Biochemist: Which surface does this nanobody cover on its target, small ribosomal subunit protein bS20 from Finegoldia magna?

The target is: MANIKSAIKRIDVTKLETARNKSKKSAIKTFIKKFEAAIEKNDKEDATKLFNLATKKIDQAASKNTISKNSAAKKISRMAKELNKLA

The starting nanobody is: EVQLVESGGGTVQPGGSLRLSCEVSGTGFTIIAMGWDRQAPGKQRELVATIYPGGYKKYADSVKGRFAISRDKDKNTVYLEMNNLKPEDTAVYYCDVRTVPRRGDEMYYSWGQGTQVTVSS

Predicted starting complex, target first:
């Protein structure tokens, strides 16, 4: 297994991070839901835009340990597979 | 398994430009991010740039506006255009890829042997 790079410099504001974590998870769910709707409509342009917005939020959440890196990877992988199926 | 072939390194003068290339090959996985790390002598490896499958790009603050990451969507090749190079950009540059196996859900990082970039003053 390849080494996971994790050298991130942080400011420790743990209490504020708990409130922000809930907000970030909700935004992620919202973009994923909209992405799935765009996939259902076969709207590749909208699906790509929503995938990028979701990916940005997921990456930011993983960087701040709001979600695990494996959870982030799973979400991105699923959406990438779905987007690749569109013509 | 993931295989990575980096190229494009070299020696340039300050203000010069280089283009790094990395070809990613293999089967049985979904690529969820591609990018570049670098490591200068005596320093920790740092993330330089990442590109995600939908085109979202992320850069280290020290290279924003000077470096550009891109991907050939028909090939698994990632590029790093490095402009206005400075002596502090001197490092070994590693292509990296993040994958999830199609029959699993664990993320794996892989990277190559690296390519040397030297910006001599």
């Amino acid at each position: 297994m390849a080494n996971i790079k994790s050298a991130i410099k942080r400011i420790d504001v743990t209490k504020l991070e708990t409130a922000r974590n809930k907000s970030k998870k909700s935004a992620i769910k919202t973009f994923i839901k909209k992405f799935e709707a765009a996939i259902e409509k076969n709207d590749k342009e909208d699906a790509t835009k929503l995938f990028n917005l979701a990916t940005k939020k997921i990456d930011q959440a993983a960087s701040k340990n709001t979600i695990s890196k494996n959870s982030a990877a799973k979400k991105i992988s699923r959406m990438a597979k779905e987007l690749n199926k569109l013509a | 398994e993931v295989q990575l072939v980096e190229s494009g390194g070299g020696t340039v003068q300050p203000g010069g430009s280089l283009r790094l290339s990395c070809e990613v090959s293999g089967t049985g996985f979904t690529i969820i991010a591609m990018g570049w790390d670098r490591q200068a002598p005596g320093k920790q490896r740092e993330l330089v740039a990442t590109i995600y499958p939908g085109g979202y790009k992320k850069y280290a603050d020290s290279v924003k506006g000077r470096f550009a990451i891109s991907r050939d969507k028909d090939k698994n090749t990632v590029y790093l255009e490095m402009n206005n190079l400075k002596p502090e950009d001197t490092a070994v540059y590693y292509c990296d890829v993040r994958t999830v196996p199609r029959r699993g859900d664990e993320m794996y990082y892989s990277w190559g042997q690296g390519t040397q970039v030297t910006v001599s003053s």

Structural biologist: It covers a helical face, with target N52, T55 and D59 under CDR2, and target A73, I76 and S77 near CDR1 and CDR3. Numbering is sequential along each chain, not an antibody scheme. Every structure and verdict on binding here comes from computation, not measurement.

Biochemist: The first candidate combines Y52M and Y56R in CDR2. What do those tyrosines touch?

Structural biologist: Binder Y52 lies against target T55, D59 and I76, hydrogen-bonding to D59. Binder Y56 rests on target N52 and K56, with a backbone hydrogen bond to N52. The pair of replacements is predicted to destabilize the complex. No reliable pose emerges, perhaps because aromatic packing is lost.

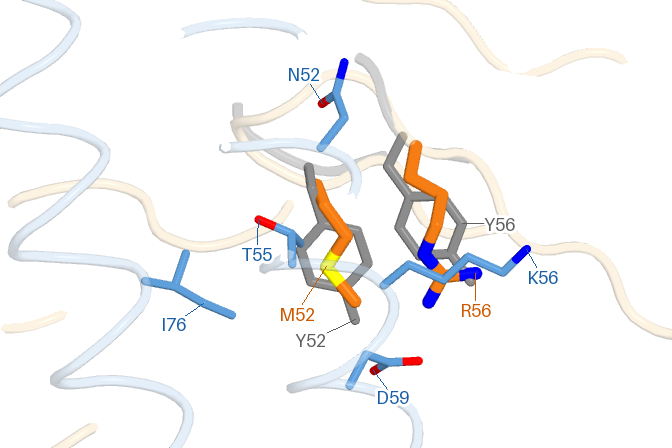
Y52M and Y56R overlaid on the earlier pose near target N52, K56 and D59, with old side chains gray, new ones orange and target residues blue. Dashes in these pictures mark polar contacts in a single prediction; the text follows the consensus of the predictions, so the two can differ.

Biochemist: What about E106T in CDR3, where the glutamate grazes target N70?

Structural biologist: Predicted stability is about the same, so the starting design remains the current lead. Threonine also just brushes N70, suggesting a peripheral position.

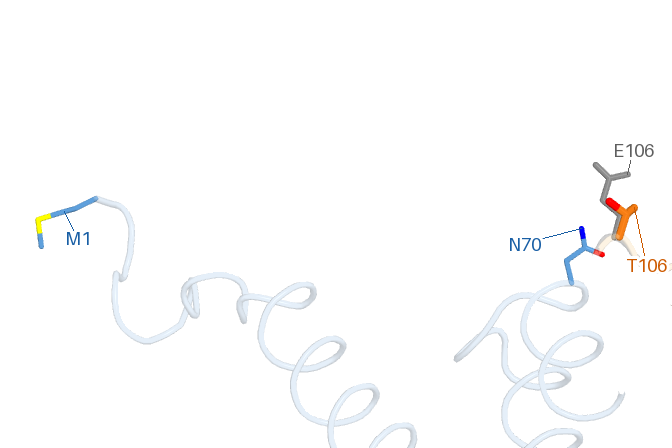
E106T with target M1 and N70.

Biochemist: And I32G with G55E? Binder I32, in CDR1, contacts target A73, I76 and S77, while G55, in CDR2, makes a backbone hydrogen bond to target N52.

Structural biologist: Together they are predicted to destabilize the complex, and the nanobody's placement becomes uncertain. Glycine may leave a gap, or glutamate may disturb the loop.

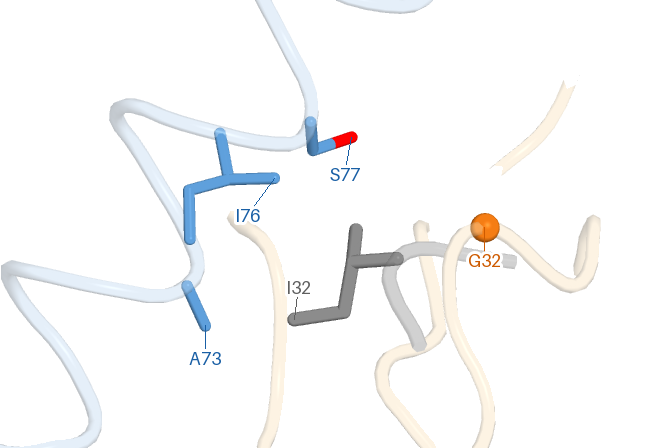
I32G with target A73, I76 and S77.

Biochemist: Y52F removes the hydroxyl that bonds to target D59. What happens?

Structural biologist: This replacement is predicted to stabilize the complex and is carried forward. The ring still meets target T55, D59 and I76, and binder R98 gains a salt bridge to D59. Losing the hydroxyl may free that carboxylate for a charged partner.

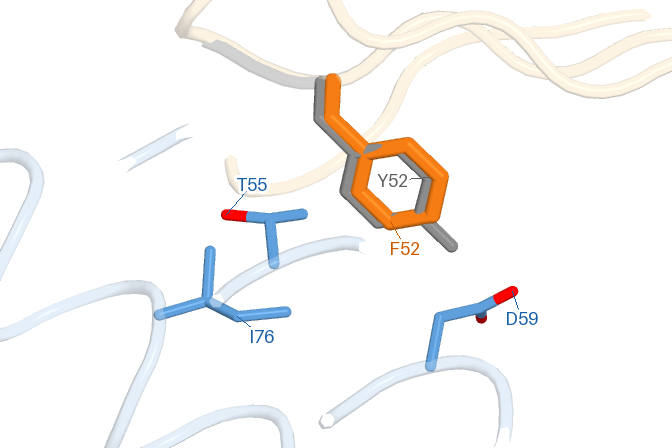
Y52F with target T55, D59 and I76.

Biochemist: Next, I32V shortens the side chain on target A73, I76 and S77, and D105G removes a CDR3 aspartate salt-bridged to target K74.

Structural biologist: The prediction is a more stable complex, and both join the current lead. Valine keeps the same partners, glycine only skims target N70 and K74, and binder E106 gains a hydrogen bond to N70. A snugger fit or a more flexible loop could be responsible, but neither replacement can be credited alone.

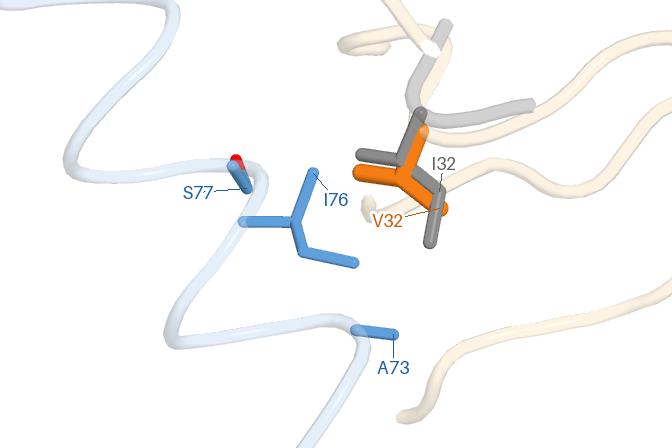
I32V with target A73, I76 and S77.

Biochemist: How does Y109V fare? That CDR3 tyrosine hardly reaches target K69.

Structural biologist: It leaves predicted stability essentially unchanged and is not kept. Valine has no persistent target contact, so the tyrosine's light touch probably matters little.

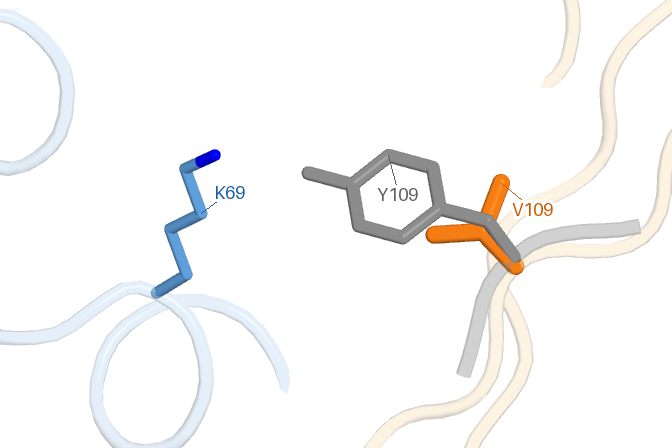
Y109V with target K69.

Biochemist: V32I and F52Y restore two starting residues, where valine contacts target A73, I76 and S77, and phenylalanine target T55, D59 and I76. The result?

Structural biologist: This candidate is predicted to destabilize the complex relative to the current lead. Both positions keep their partners, the hydrogen bond to target D59 returns, and binder E106 settles against target N70. The hydroxyl may cost more to desolvate than its bond repays, though isoleucine could also contribute.

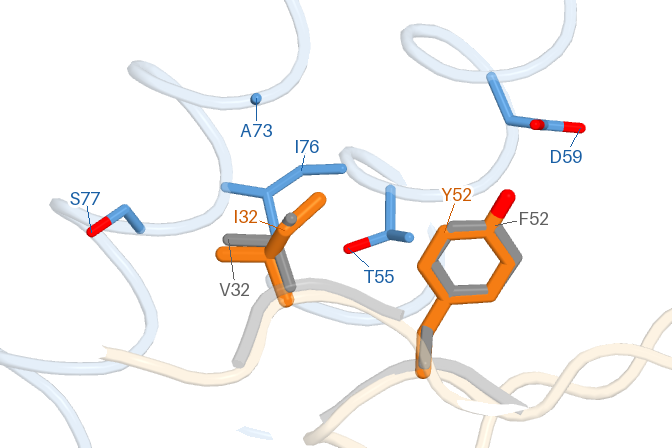
V32I and F52Y with target T55, D59, A73, I76 and S77.

Biochemist: What does Y109H do, given the tyrosine's marginal contact with target K69?

Structural biologist: Histidine is predicted to stabilize the complex, so it enters the current lead. Like valine, it makes no lasting contact with the target, and the contacts do not explain the gain.

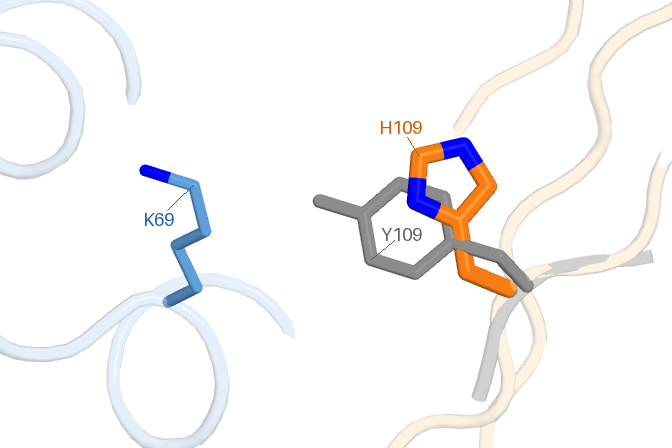
Y109H with target K69.

Biochemist: G54L adds a side chain in CDR2, where glycine has a backbone hydrogen bond to target N52.

Structural biologist: That is predicted to destabilize the complex severely, with no dependable pose. Leucine probably crowds the target helix or disfavors a backbone shape that glycine allows.

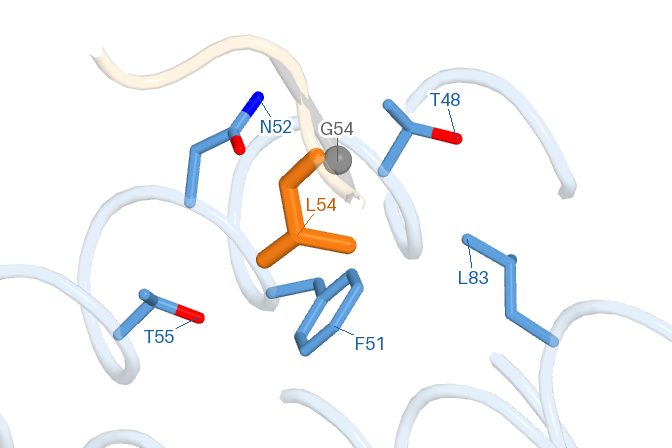
G54L overlaid on the earlier pose near target T48, F51, N52 and T55.

Biochemist: E106K reverses a charge that only brushes target N70 in the current lead. Does it matter?

Structural biologist: The computed stability hardly moves, and glutamate stays. Lysine lies more fully against N70, but with acidic, neutral and basic residues faring alike, charge seems unimportant here.

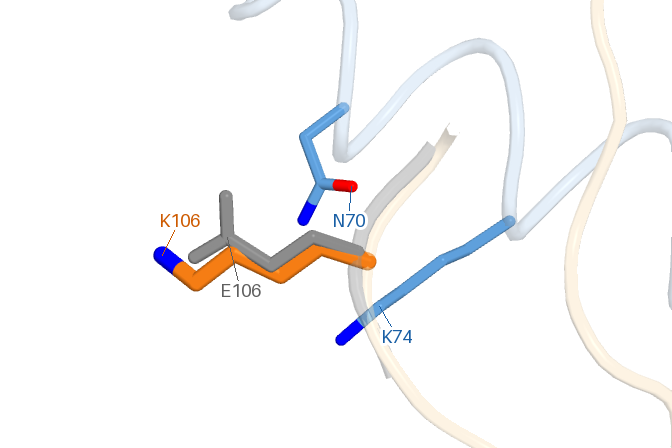
E106K with target N70 and K74.

Biochemist: And Y56K by itself, replacing the ring on target N52 and K56?

Structural biologist: Strong destabilization is predicted, and the nanobody cannot be placed with confidence. Lysine lacks the ring's flat packing surface and may be repelled by target K56.

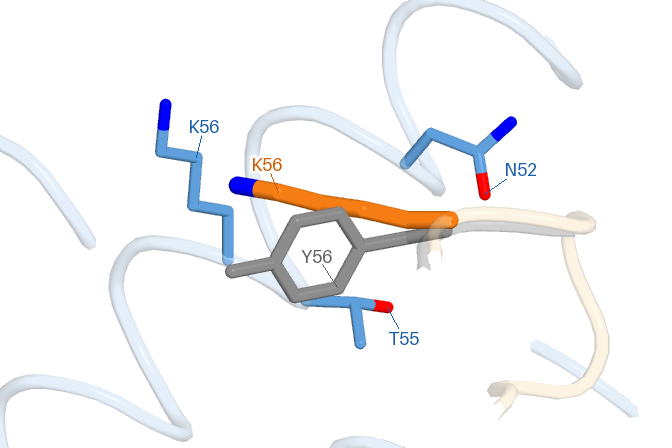
Y56K overlaid on the earlier pose near target N52, T55 and K56.

Biochemist: Another candidate pairs G55D with M107A. Binder G55 bonds to target N52, but what does M107 do?

Structural biologist: From CDR3 it covers target K69 and A73 and makes a backbone hydrogen bond to target N70. The combination is predicted to destabilize the complex greatly, leaving no trustworthy pose. Aspartate may strain CDR2, alanine may sacrifice packing, or both.

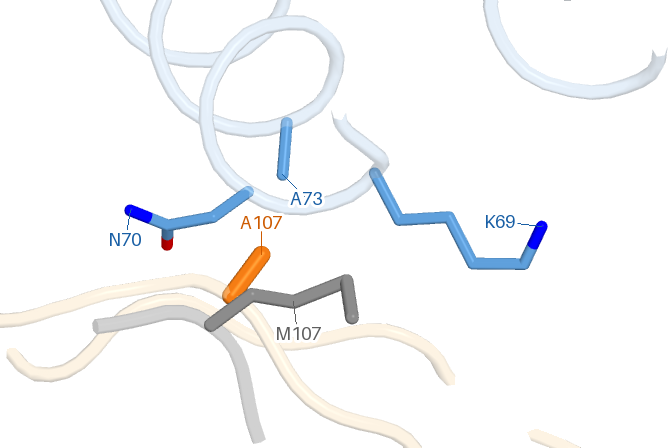
M107A overlaid on the earlier pose near target K69, N70 and A73.

Biochemist: What about R98L in CDR3? In the current lead, that arginine only lightly touches target D59.

Structural biologist: It is predicted to destabilize the complex by a wide margin. The nanobody shifts, and leucine just grazes target A73. Arginine may balance the charge of D59 or support the loop, doing more than its faint contact suggests.

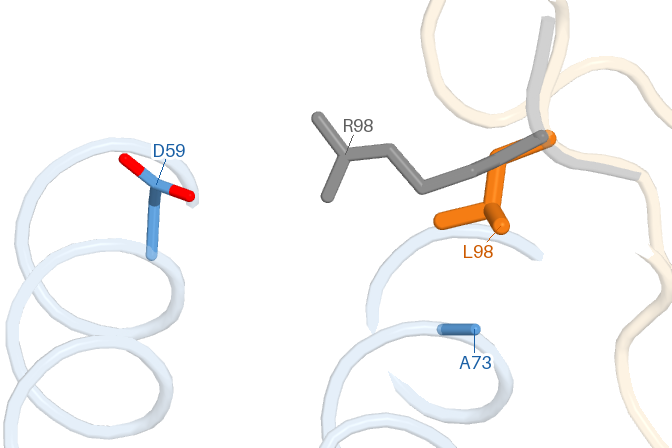
R98L with target D59 and A73.

Biochemist: G55A and Y56H change two residues with backbone bonds to target N52, the tyrosine also resting on target K56. How do they fare?

Structural biologist: The predicted complex is much less stable, with no well-defined pose. Even a methyl may disturb the turn, or histidine may pack less well than tyrosine, but the effects cannot be separated.

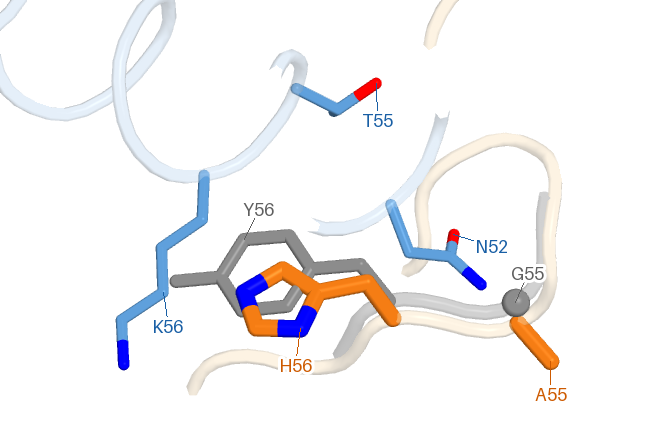
G55A and Y56H overlaid on the earlier pose near target N52, T55 and K56.

Biochemist: And R102H, at a CDR3 arginine that skims target K81?

Structural biologist: The prediction is neutral, so arginine remains. Histidine makes the same glancing contact, which probably contributes little.

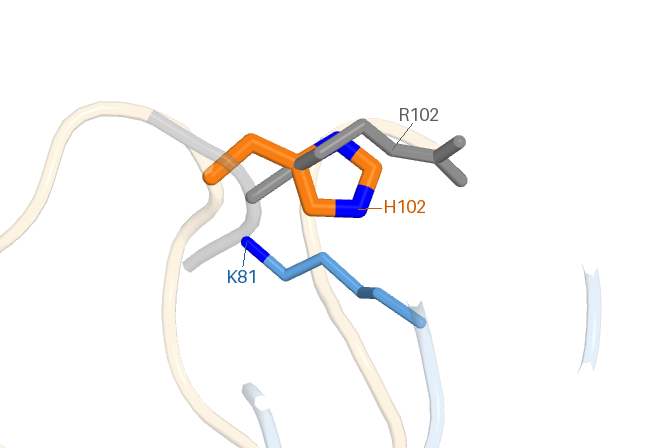
R102H with target K81.

Biochemist: What of F52Y with G105D? The phenylalanine sits on target T55, D59 and I76, and the glycine scarcely meets target N70 and K74.

Structural biologist: These reversions are predicted to destabilize the complex, although the hydrogen bond to target D59 and the salt bridge to target K74 both return. Those bonds may not repay the cost of stripping water from polar groups.

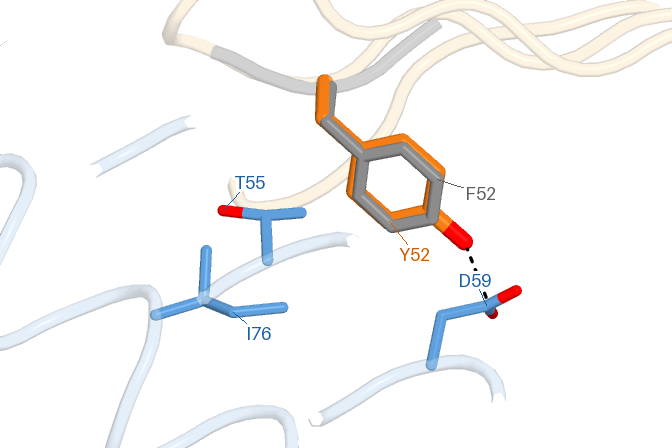
F52Y with target T55, D59 and I76.

Biochemist: Which design comes out best overall?

Structural biologist: The one carrying I32V, Y52F, D105G and Y109H, whose complex is predicted to be far more stable than the starting one, with a confidently modelled interface.

Its sequence is: EVQLVESGGGTVQPGGSLRLSCEVSGTGFTIVAMGWDRQAPGKQRELVATIFPGGYKKYADSVKGRFAISRDKDKNTVYLEMNNLKPEDTAVYYCDVRTVPRRGGEMYHSWGQGTQVTVSS

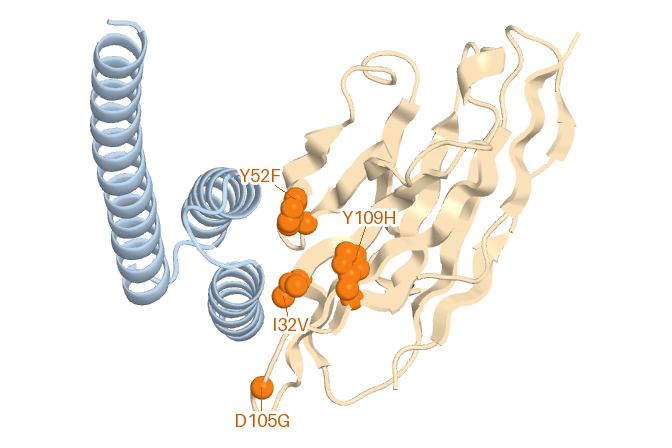
The whole final complex, with the target pale blue, the binder pale orange and side chains that differ from the start as orange spheres.

Biochemist: So what does this target want from a binder?

Structural biologist: The predictions favor an aromatic CDR2 with a compact turn: phenylalanine rather than tyrosine at binder 52 over target T55, D59 and I76, glycines at binder 54 and 55 beside target N52, and tyrosine at binder 56 against target K56. Binder P53, V32, V100 and M107 supply nonpolar packing across target F51, A73, I76 and S77, though none is tested alone. Positive charge appears to suit target D59, with binder K58 forming a salt bridge and R98 nearby. Histidine is favored at binder 109 for unclear reasons, and glycine at 105 in company with V32, while 102 and 106 tolerate the replacements tried.

The predictions argue most clearly against leucine at binder 54 or 98 and lysine at 56. Every candidate that alters binder G55 also loses ground, though always with a second replacement. An extra hydrogen bond or salt bridge is not, by itself, a reason to expect tighter binding.